The target was a DUF4248 domain-containing protein from Aquimarina, possibly a single domain of it: MSGTIGKTNKRYKAVSKTVLHQAYQCSPYTFRQWIKKINRKLGSYSGGLYTPKQVKIIIDHLGEPPLLEDVIYQSKY

The starting design was an antibody Fv, made of heavy and light variable domains: VH: QVQLVQSGAEVKKPGSSVKVSCKASGDISSNLTISWVRQAPGQGLEWMGGIIPSYGVTNYAPKFQDTVTITADKSTNTVYMEMRSLRSEDTAVYYCASTDHSSDQDFAFDPWGQGTLVTVSS VL: QSALTQPASVSGSPGQSITISCTGTSSNIGDFDLVSWYQQHPGKAPKLMIFDDSKRLSGVSNRFSGSKSGNTASLTISGLQVEDEADYYCSSFEPKPRRWVFGGGTKLTVL

A model of the two together, with the target as the first chain:
């Protein structure tokens, strides 16, 4: 396991829309408006989760959420 | 509706520090941000930074990142803004303002504190 | 912040309509629906009037309306009254980097 979280090499979790907009500290409505410009690049939301690739696309667009630890793999070592 | 009450006016010398408090009268939700916004005499509003008190997470405008520290004391519902290395151009009214991210106005400032005048003069 | 551009002043007569513009970029106005408008009377704290580009805060007169086209947001005040004379600020939230920015403010004079 990685013991260090690098700024450009973070490992993102698969997370629900709810976990993600809570990490950004915004309403579900606001979050939907924020990502509408990248919906084609983002692709479909299936299985109740965004994939790690989709999470990266969202973070590349919106910047890192204030509750970043909720969307990355945490390593104690 | 949360009310925000700030500490009183302060007169400081250049090079010193000031710590302004902002006490919330109601319960602070987990989705609340408290921001600090300053206004120099005759000038516009300038966002300095904010804190999510439930998580202790701060963010700052780059201009203030090296001189401002925002902290929260959840037991007293109070947020503090400390500004170090004061200069005369830091003379301003300092407002705290609230954002409730669980409401439909989740990125607007409402309410505002009454403001705290900080005067920096030799 | 100078990131959002407002006219320094506008004026109108009682009963008329005026519009205050707020111009930014796609990253702070155009791409996100997070423009707010504040009214500030002398010696007072700012008061939220409009949020999410066009939504009025409860208790704000319907004479106040907000709109947006491209990278320009607008506050329109219809039926001007003397008490509308104040400074008006637009604001936006930028998700990247996470921050709030203000316009320089507009002094409204009611003649």
């Amino acid at each position: 396991m990685s013991g260090t979280i690098g700024k450009t090499n973070k490992r993102y979790k698969a997370v629900s829309k709810t976990v993600l907009h809570q990490a950004y500290q915004c309403s579900p409505y606001t979050f939907r408006q924020w990502i509408k410009k990248i919906n084609r690049k983002l692709g479909s939301y299936s299985g109740g989760l965004y994939t790690p690739k989709q999470v990266k696309i969202i973070i590349d667009h919106l910047g890192e959420p204030p509750l970043l630890e909720d969307v990355i793999y945490q390593s104690k070592y | 509706q949360v009310q925000l009450v700030q500490s009183g006016a302060e007169v400081k010398k250049p090079g010193s520090s000031v710590k302004v408090s902002c006490k919330a009268s109601g319960d602070i939700s987990s989705n609340l941000t408290i921001s600090w916004v300053r206004q120099a005499p005759g000038q516009g509003l300038e966002w300095m930074g904010g804190i999510i008190p439930s998580y202790g997470v701060t963010n700052y405008a780059p201009k203030f990142q090296d001189t401002v520290t925002i902290t929260a004391d959840k037991s007293t519902n109070t947020v503090y803004m400390e500004m170090r290395s004061l200069r005369s151009e830091d003379t301003a009214v300092y407002y705290c303002a609230s954002t409730d991210h669980s409401s439909d106005q989740d990125f607007a400032f409402d309410p505002w504190g009454q403001g705290t005048l900080v005067t920096v003069s030799s | 912040q100078s990131a959002l551009t407002q006219p320094a002043s506008v004026s109108g007569s009682p009963g008329q309509s005026i519009t205050i513009s707020c111009t930014g970029t796609s990253s702070n106005i155009g791409d996100f629906d997070l423009v707010s408008w504040y009214q500030q009377h002398p010696g007072k704290a700012p008061k939220l009037m409009i949020f999410d580009d066009s939504k009025r805060l409860s208790g704000v007169s319907n004479r106040f309306s907000g709109s947006k086209s491209g990278n320009t947001a607008s506050l329109t005040i219809s039926g001007l009254q003397v008490e509308d004379e104040a400074d008006y600020y637009c604001s936006s939230f930028e998700p990247k980097p996470r921050r709030w920015v203000f316009g320089g403010g507009t002094k409204l004079t009611v003649l």

Antibody residues carry the prefix H: or L: for the heavy or light chain, and target residues carry none. Numbering is sequential along each chain and follows no antibody scheme. All structures and binding changes here were computed, not measured in the lab.

The site combined helical residues, including Y24, T30, W34 and D60 to L62, with loop residues, including Q25 to S27, K37, P66 and L67. In the starting model, CDR-H2 lay against Q25, P66 and L67, while CDR-H3 ran along Q25 to S27 and reached T30 and W34. CDR-L1 and CDR-L3 gathered around W34 and L62, with a salt bridge from L:D31 to K37 and hydrogen bonds from L:K96 and L:R98 to the target backbone.

The first mutant carried H:Q105→N, shortening a CDR-H3 glutamine that had no steady contact with the target. It was predicted to bind more tightly and became the best design so far. The asparagine made no lasting contact either, so the contacts offered no explanation.

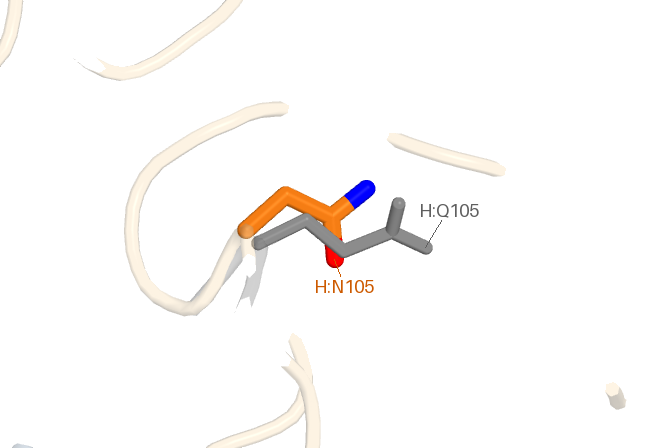
H:Q105→N, with no target residue near enough to draw; close-ups show the old side chain in gray, the new one in orange and target residues in blue. In every panel, a dashed line is a polar contact in that particular model; a bond that most other predictions lack is treated as absent in the text.

Next door, H:D106→E lengthened an aspartate that hydrogen-bonded to T30 and to both the side chain and backbone of S27. Predicted binding strengthened greatly, and the mutation was kept. Glutamate preserved those bonds and also packed against S27, while H:H101 gained contact with C26 and H:F107 lost contact with T30. The extra methylene probably let the carboxylate reach the same partners from a more comfortable position.

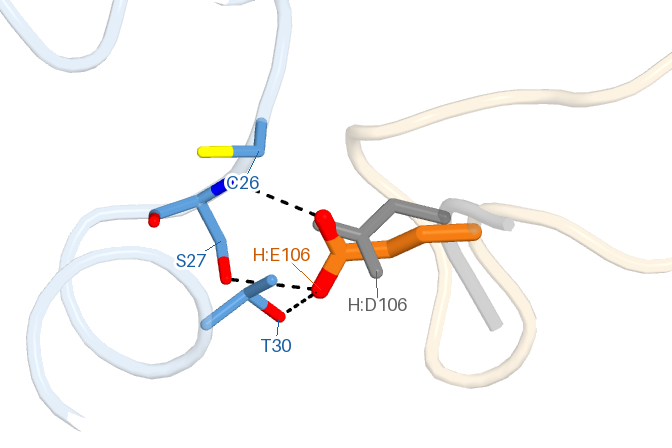
H:D106→E beside target residues C26, S27 and T30.

L:D33→N removed the charge from a CDR-L1 aspartate that did not consistently touch the target. This mutant was predicted to bind more weakly and was set aside. Asparagine also stayed out of contact, leaving the cause unclear, although a charge can influence loop shape or act at a distance.

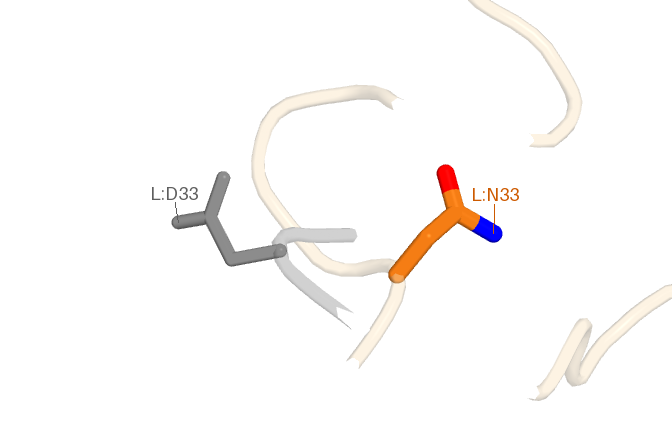
L:D33→N, with no target residue close enough to be shown.

In the same loop, L:L34 packed against the target's W34, and L:L34→Q replaced it with a polar side chain of similar size. The mutation was predicted to weaken binding greatly and was not retained. No reliable pose emerged, so there were no new contacts to interpret. The result showed only that glutamine was poorly tolerated with the rest of the sequence as it then stood.

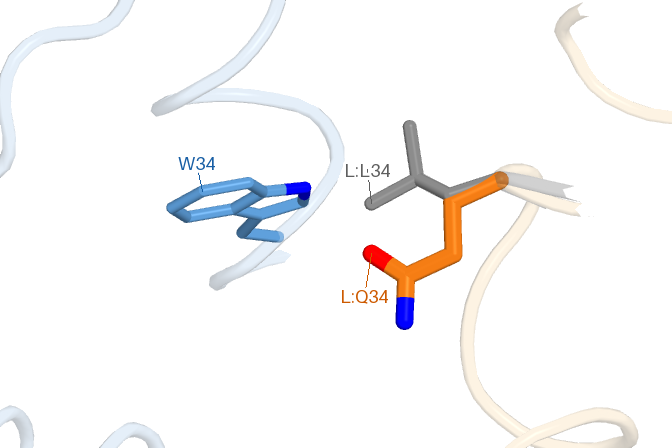
L:L34→Q and target W34, with the mutant superimposed on the earlier design's pose.

H:I52→F put an aromatic ring in place of a CDR-H2 isoleucine that touched Q25 and P66. The mutant was predicted to bind much more weakly than the best design so far, which stood. Phenylalanine met Q25 but not P66, and H:H101 exchanged its contact with C26 for a hydrogen bond to the Q25 backbone. Isoleucine's branched shape apparently bridged Q25 and P66 in a way the flat ring could not.

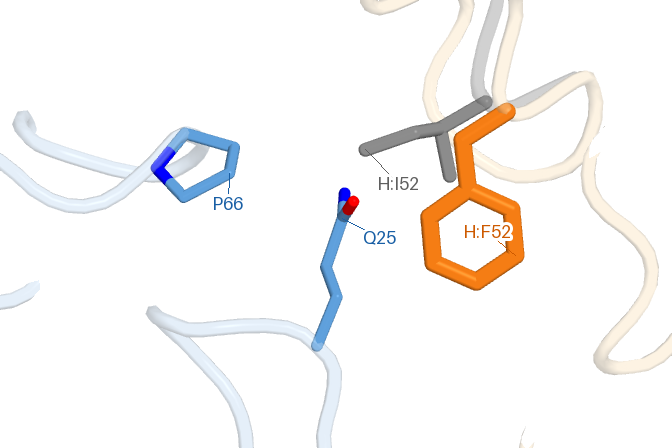
H:I52→F with target residues Q25 and P66.

The next mutant combined H:Y55→N with L:R98→A. The tyrosine had rested against L67, while the arginine had packed on P66 and hydrogen-bonded to the backbone of Y24. Predicted binding fell sharply, and neither mutation was kept. The complex could not be modelled with confidence. Trimming both large side chains plausibly removed support around P66 and L67, but their separate effects could not be told apart.

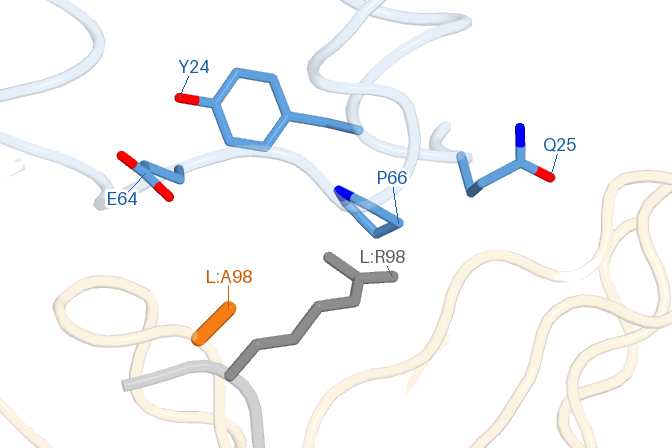
L:R98→A among target residues Y24, Q25, E64 and P66.

L:P95→I replaced a CDR-L3 proline that lay against W34. This was predicted to weaken binding severely, and the proline stayed. Isoleucine touched H61 and L62 instead of W34, and L:F32 lost its contact with L62. Proline restrains the backbone and takes little room, so it may have both shaped the loop and left space for its neighbour.

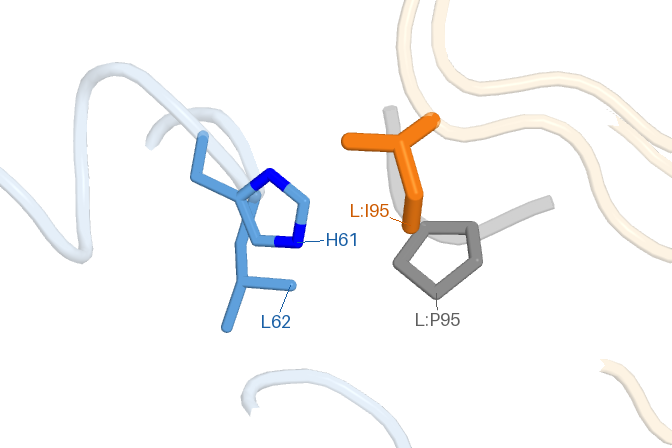
L:P95→I near target H61 and L62, with the old binder superimposed on the new pose.

L:L34→Q was then paired with L:D53→V. The leucine had packed on W34, whereas the CDR-L2 aspartate had no steady target contact. Together, the mutations were predicted to strengthen binding, and both entered the best design so far. Glutamine still packed on W34 and added a hydrogen bond to it, as an amide can with the indole NH. Valine made no steady contact, yet it was all that distinguished this mutant from the one with L:L34→Q alone. Removing the aspartate perhaps gave the glutamine surroundings in which it could form that bond. Valine was not tested alone, so the gain belonged to the pair.

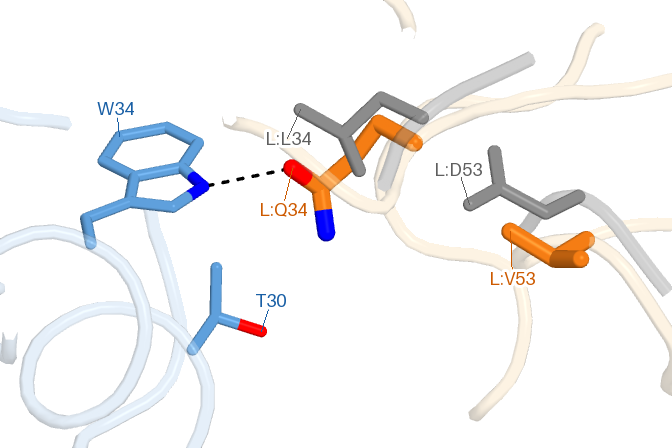
L:L34→Q and L:D53→V with target residues T30 and W34.

In CDR-H3, H:E106→W and H:F107→H were made together. The glutamate had hydrogen-bonded to S27 and T30, and the phenylalanine had packed against C26 and W34. This mutant was predicted to bind far more weakly and was dropped. It yielded no trustworthy pose. Losing the carboxylate to a bulky ring and making the adjacent ring more polar could each have contributed.

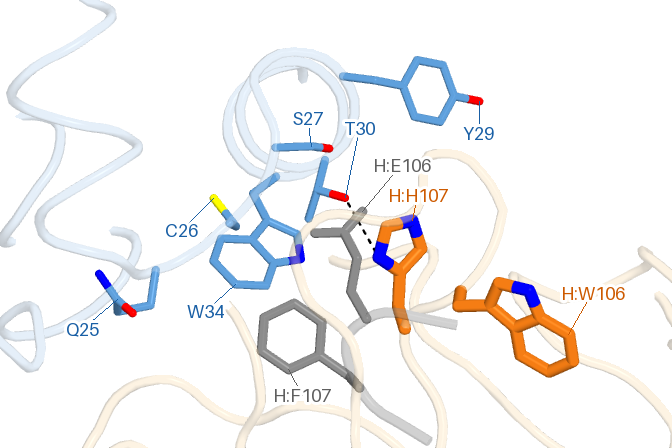
H:E106→W and H:F107→H with target residues Q25, C26, S27, Y29, T30 and W34.

L:R98→V changed only the arginine that touched P66 and bonded to the Y24 backbone. Weaker binding was predicted, so arginine was retained. Valine kept the P66 contact but could not supply the hydrogen bond. Although H:N31 gained a bond to Q25, packing was lost between H:V57 and P66, H:E106 and S27, and L:P95 and L62. The arginine's long polar reach probably helped seat the wider interface.

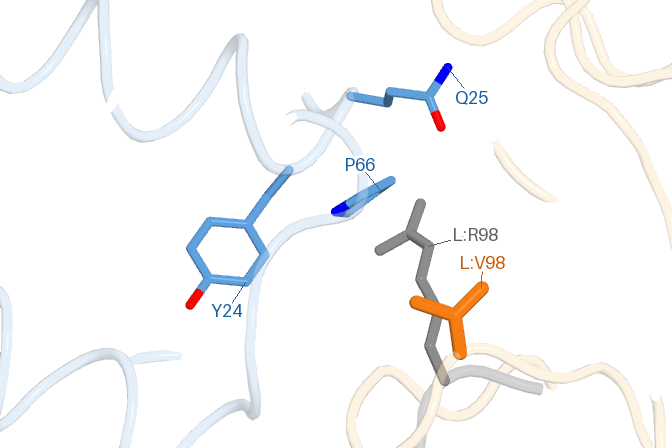
L:R98→V beside target residues Y24, Q25 and P66.

L:Q34→R placed a longer, positively charged side chain where glutamine had packed on and hydrogen-bonded to W34. The predicted result was much weaker binding, and the mutation was discarded. The pose shifted, with arginine bonding to the D60 backbone and packing on H61. Meanwhile H:I52 left Q25, L:P95 left W34, and L:R98 lost its bond to Y24. Arginine seemed too long for the space beside W34, and its new contacts came at the expense of established ones.

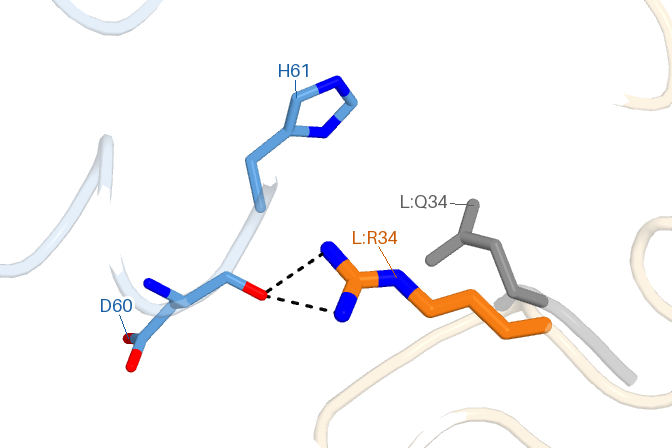
L:Q34→R with target D60 and H61, the old binder superimposed on the new pose.

H:I52→P tested a small, rigid residue in place of the isoleucine spanning Q25 and P66. It was predicted to weaken binding and was not carried forward. Proline only grazed Q25 and missed P66, although H:V57 picked up L67. Both a larger and a smaller replacement had now lost P66, suggesting that shape mattered here more than hydrophobicity alone.

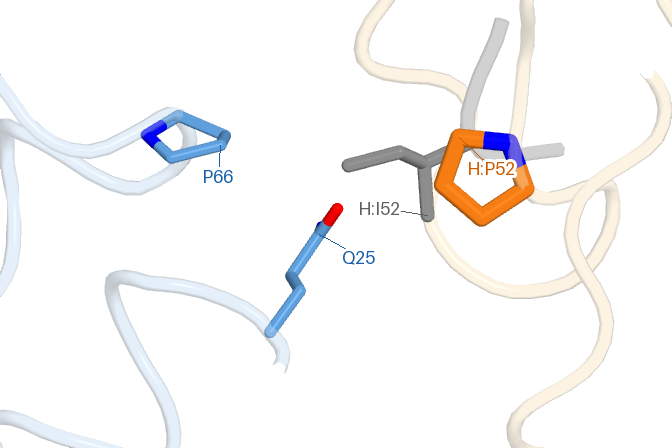
H:I52→P with target residues Q25 and P66.

H:H101→T exchanged a CDR-H3 histidine, by then simply packed against Q25, for a smaller polar residue. Predicted binding was essentially unchanged, and the best design so far kept its histidine. Threonine made the same contact, so the imidazole ring appeared dispensable.

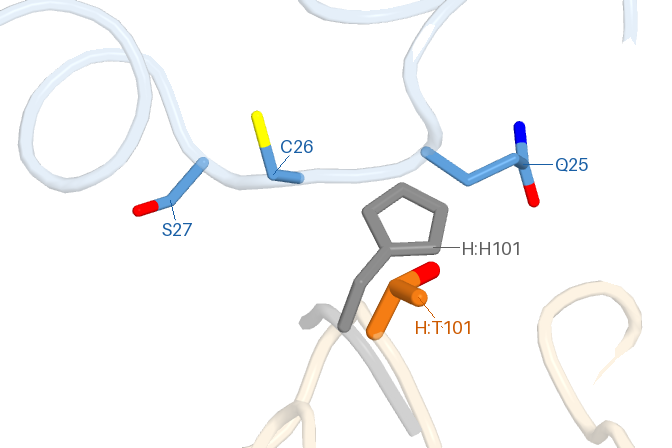
H:H101→T alongside target residues Q25, C26 and S27.

L:F93→Y added a hydroxyl to a CDR-L3 ring that packed on W34. The mutant was predicted to bind more weakly and was rejected. Tyrosine still touched W34, but the bond from L:R98 to the Y24 backbone disappeared. The hydroxyl found no target partner, and accommodating it may have disturbed the loop.

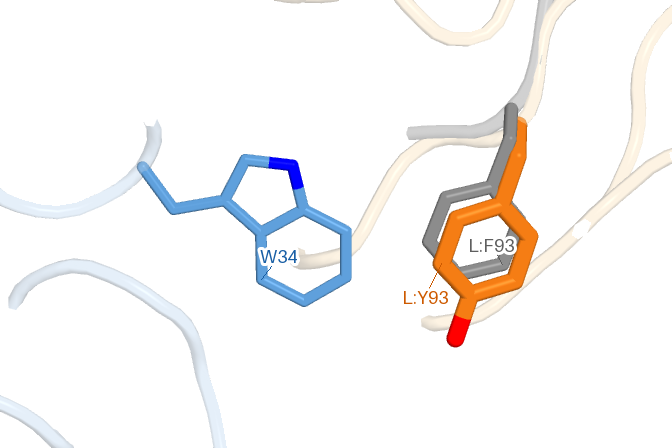
L:F93→Y against target W34.

L:P95→W introduced a large aromatic residue where proline now touched both W34 and L62. Predicted binding weakened greatly, and proline again remained. Tryptophan kept both contacts and even reached Y24, but L:F32 lost L62, just as it had with isoleucine. The shared loss supported the inference that this position needed a compact, rigid residue more than extra contact area.

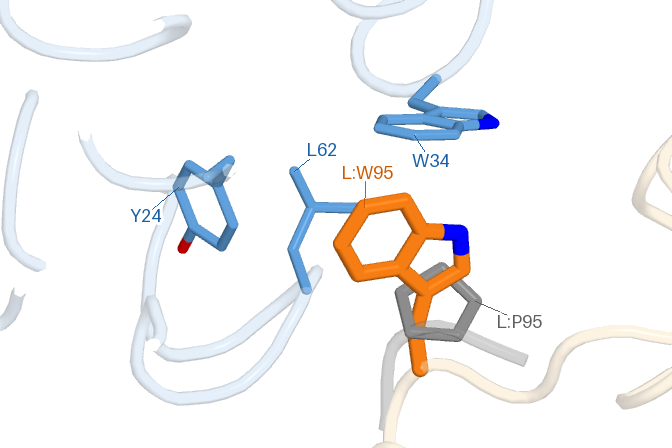
L:P95→W among target residues Y24, W34 and L62.

H:N105→Q restored the starting residue at a position with no steady target contact. The mutant was predicted to bind about as tightly as the best design so far and was not adopted. Glutamine again made no lasting contact. The earlier advantage of asparagine therefore either depended on the surrounding sequence or was not a firm effect.

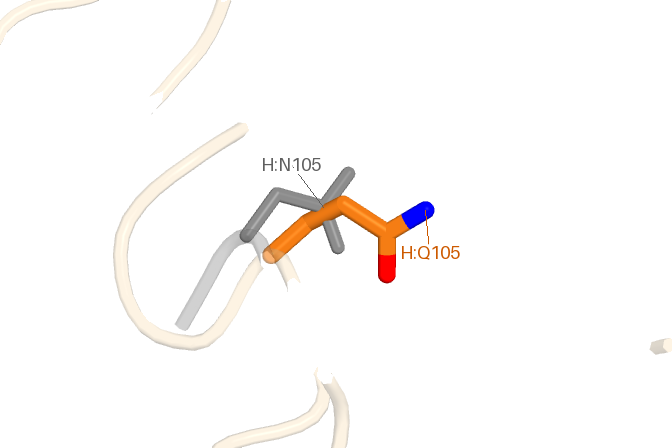
H:N105→Q, with no target residue within drawing distance.

H:V57→Y enlarged a CDR-H2 residue that packed against P66. Predicted binding hardly changed, and valine was kept. Tyrosine maintained the P66 contact, while H:Y55 took over from H:I52 in touching Q25. The loop seemed able to absorb the ring by redistributing its contacts.

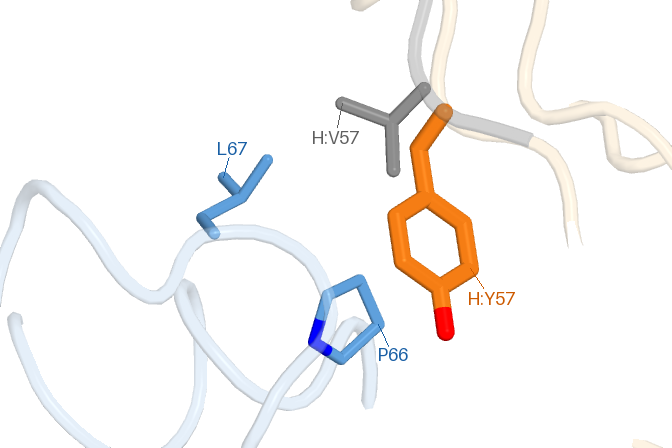
H:V57→Y beside target residues P66 and L67.

The best design overall carried H:Q105→N, H:D106→E, L:L34→Q and L:D53→V. It had a confidently modelled interface and was predicted to bind much more tightly than the starting design.

Its sequence was: VH: QVQLVQSGAEVKKPGSSVKVSCKASGDISSNLTISWVRQAPGQGLEWMGGIIPSYGVTNYAPKFQDTVTITADKSTNTVYMEMRSLRSEDTAVYYCASTDHSSDNEFAFDPWGQGTLVTVSS VL: QSALTQPASVSGSPGQSITISCTGTSSNIGDFDQVSWYQQHPGKAPKLMIFDVSKRLSGVSNRFSGSKSGNTASLTISGLQVEDEADYYCSSFEPKPRRWVFGGGTKLTVL

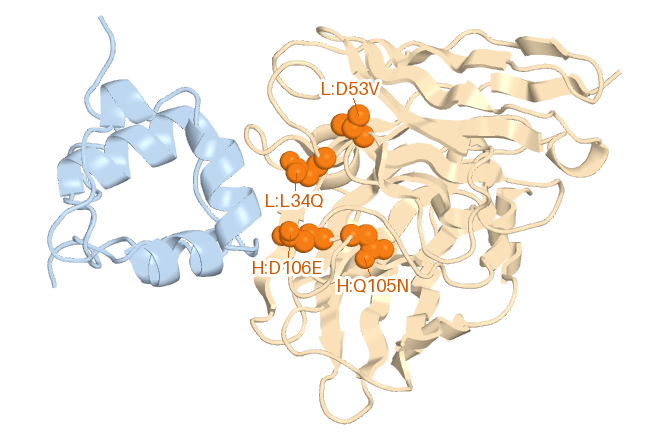
The final complex, with the target in pale blue, the antibody in pale orange and side chains that differ from the start as orange spheres.

The predictions favored a close fit around W34 and L62, with phenylalanine at L:93 and proline at L:95. H:F107 and L:F32 added aromatic packing there, though neither was mutated alone. At L:34, glutamine offered packing and a hydrogen bond to W34, but was favored only alongside L:V53. The polar S27 and T30 patch preferred glutamate to aspartate at H:106. Around Q25 and P66, the models favored branched isoleucine at H:52 and arginine at L:98, long enough to bond to the Y24 backbone. The contacts of L:D31 with K37 and L:K96 with the D60 backbone persisted but went untested, while H:101 and H:57 each tolerated a quite different side chain.

The predictions argued against a larger residue at L:95, a hydroxyl at L:93, arginine at L:34, phenylalanine or proline at H:52, shortening L:R98 and neutralizing L:D33. On this target, a new contact tended to be favored only when the packing and hydrogen bonds around it largely survived.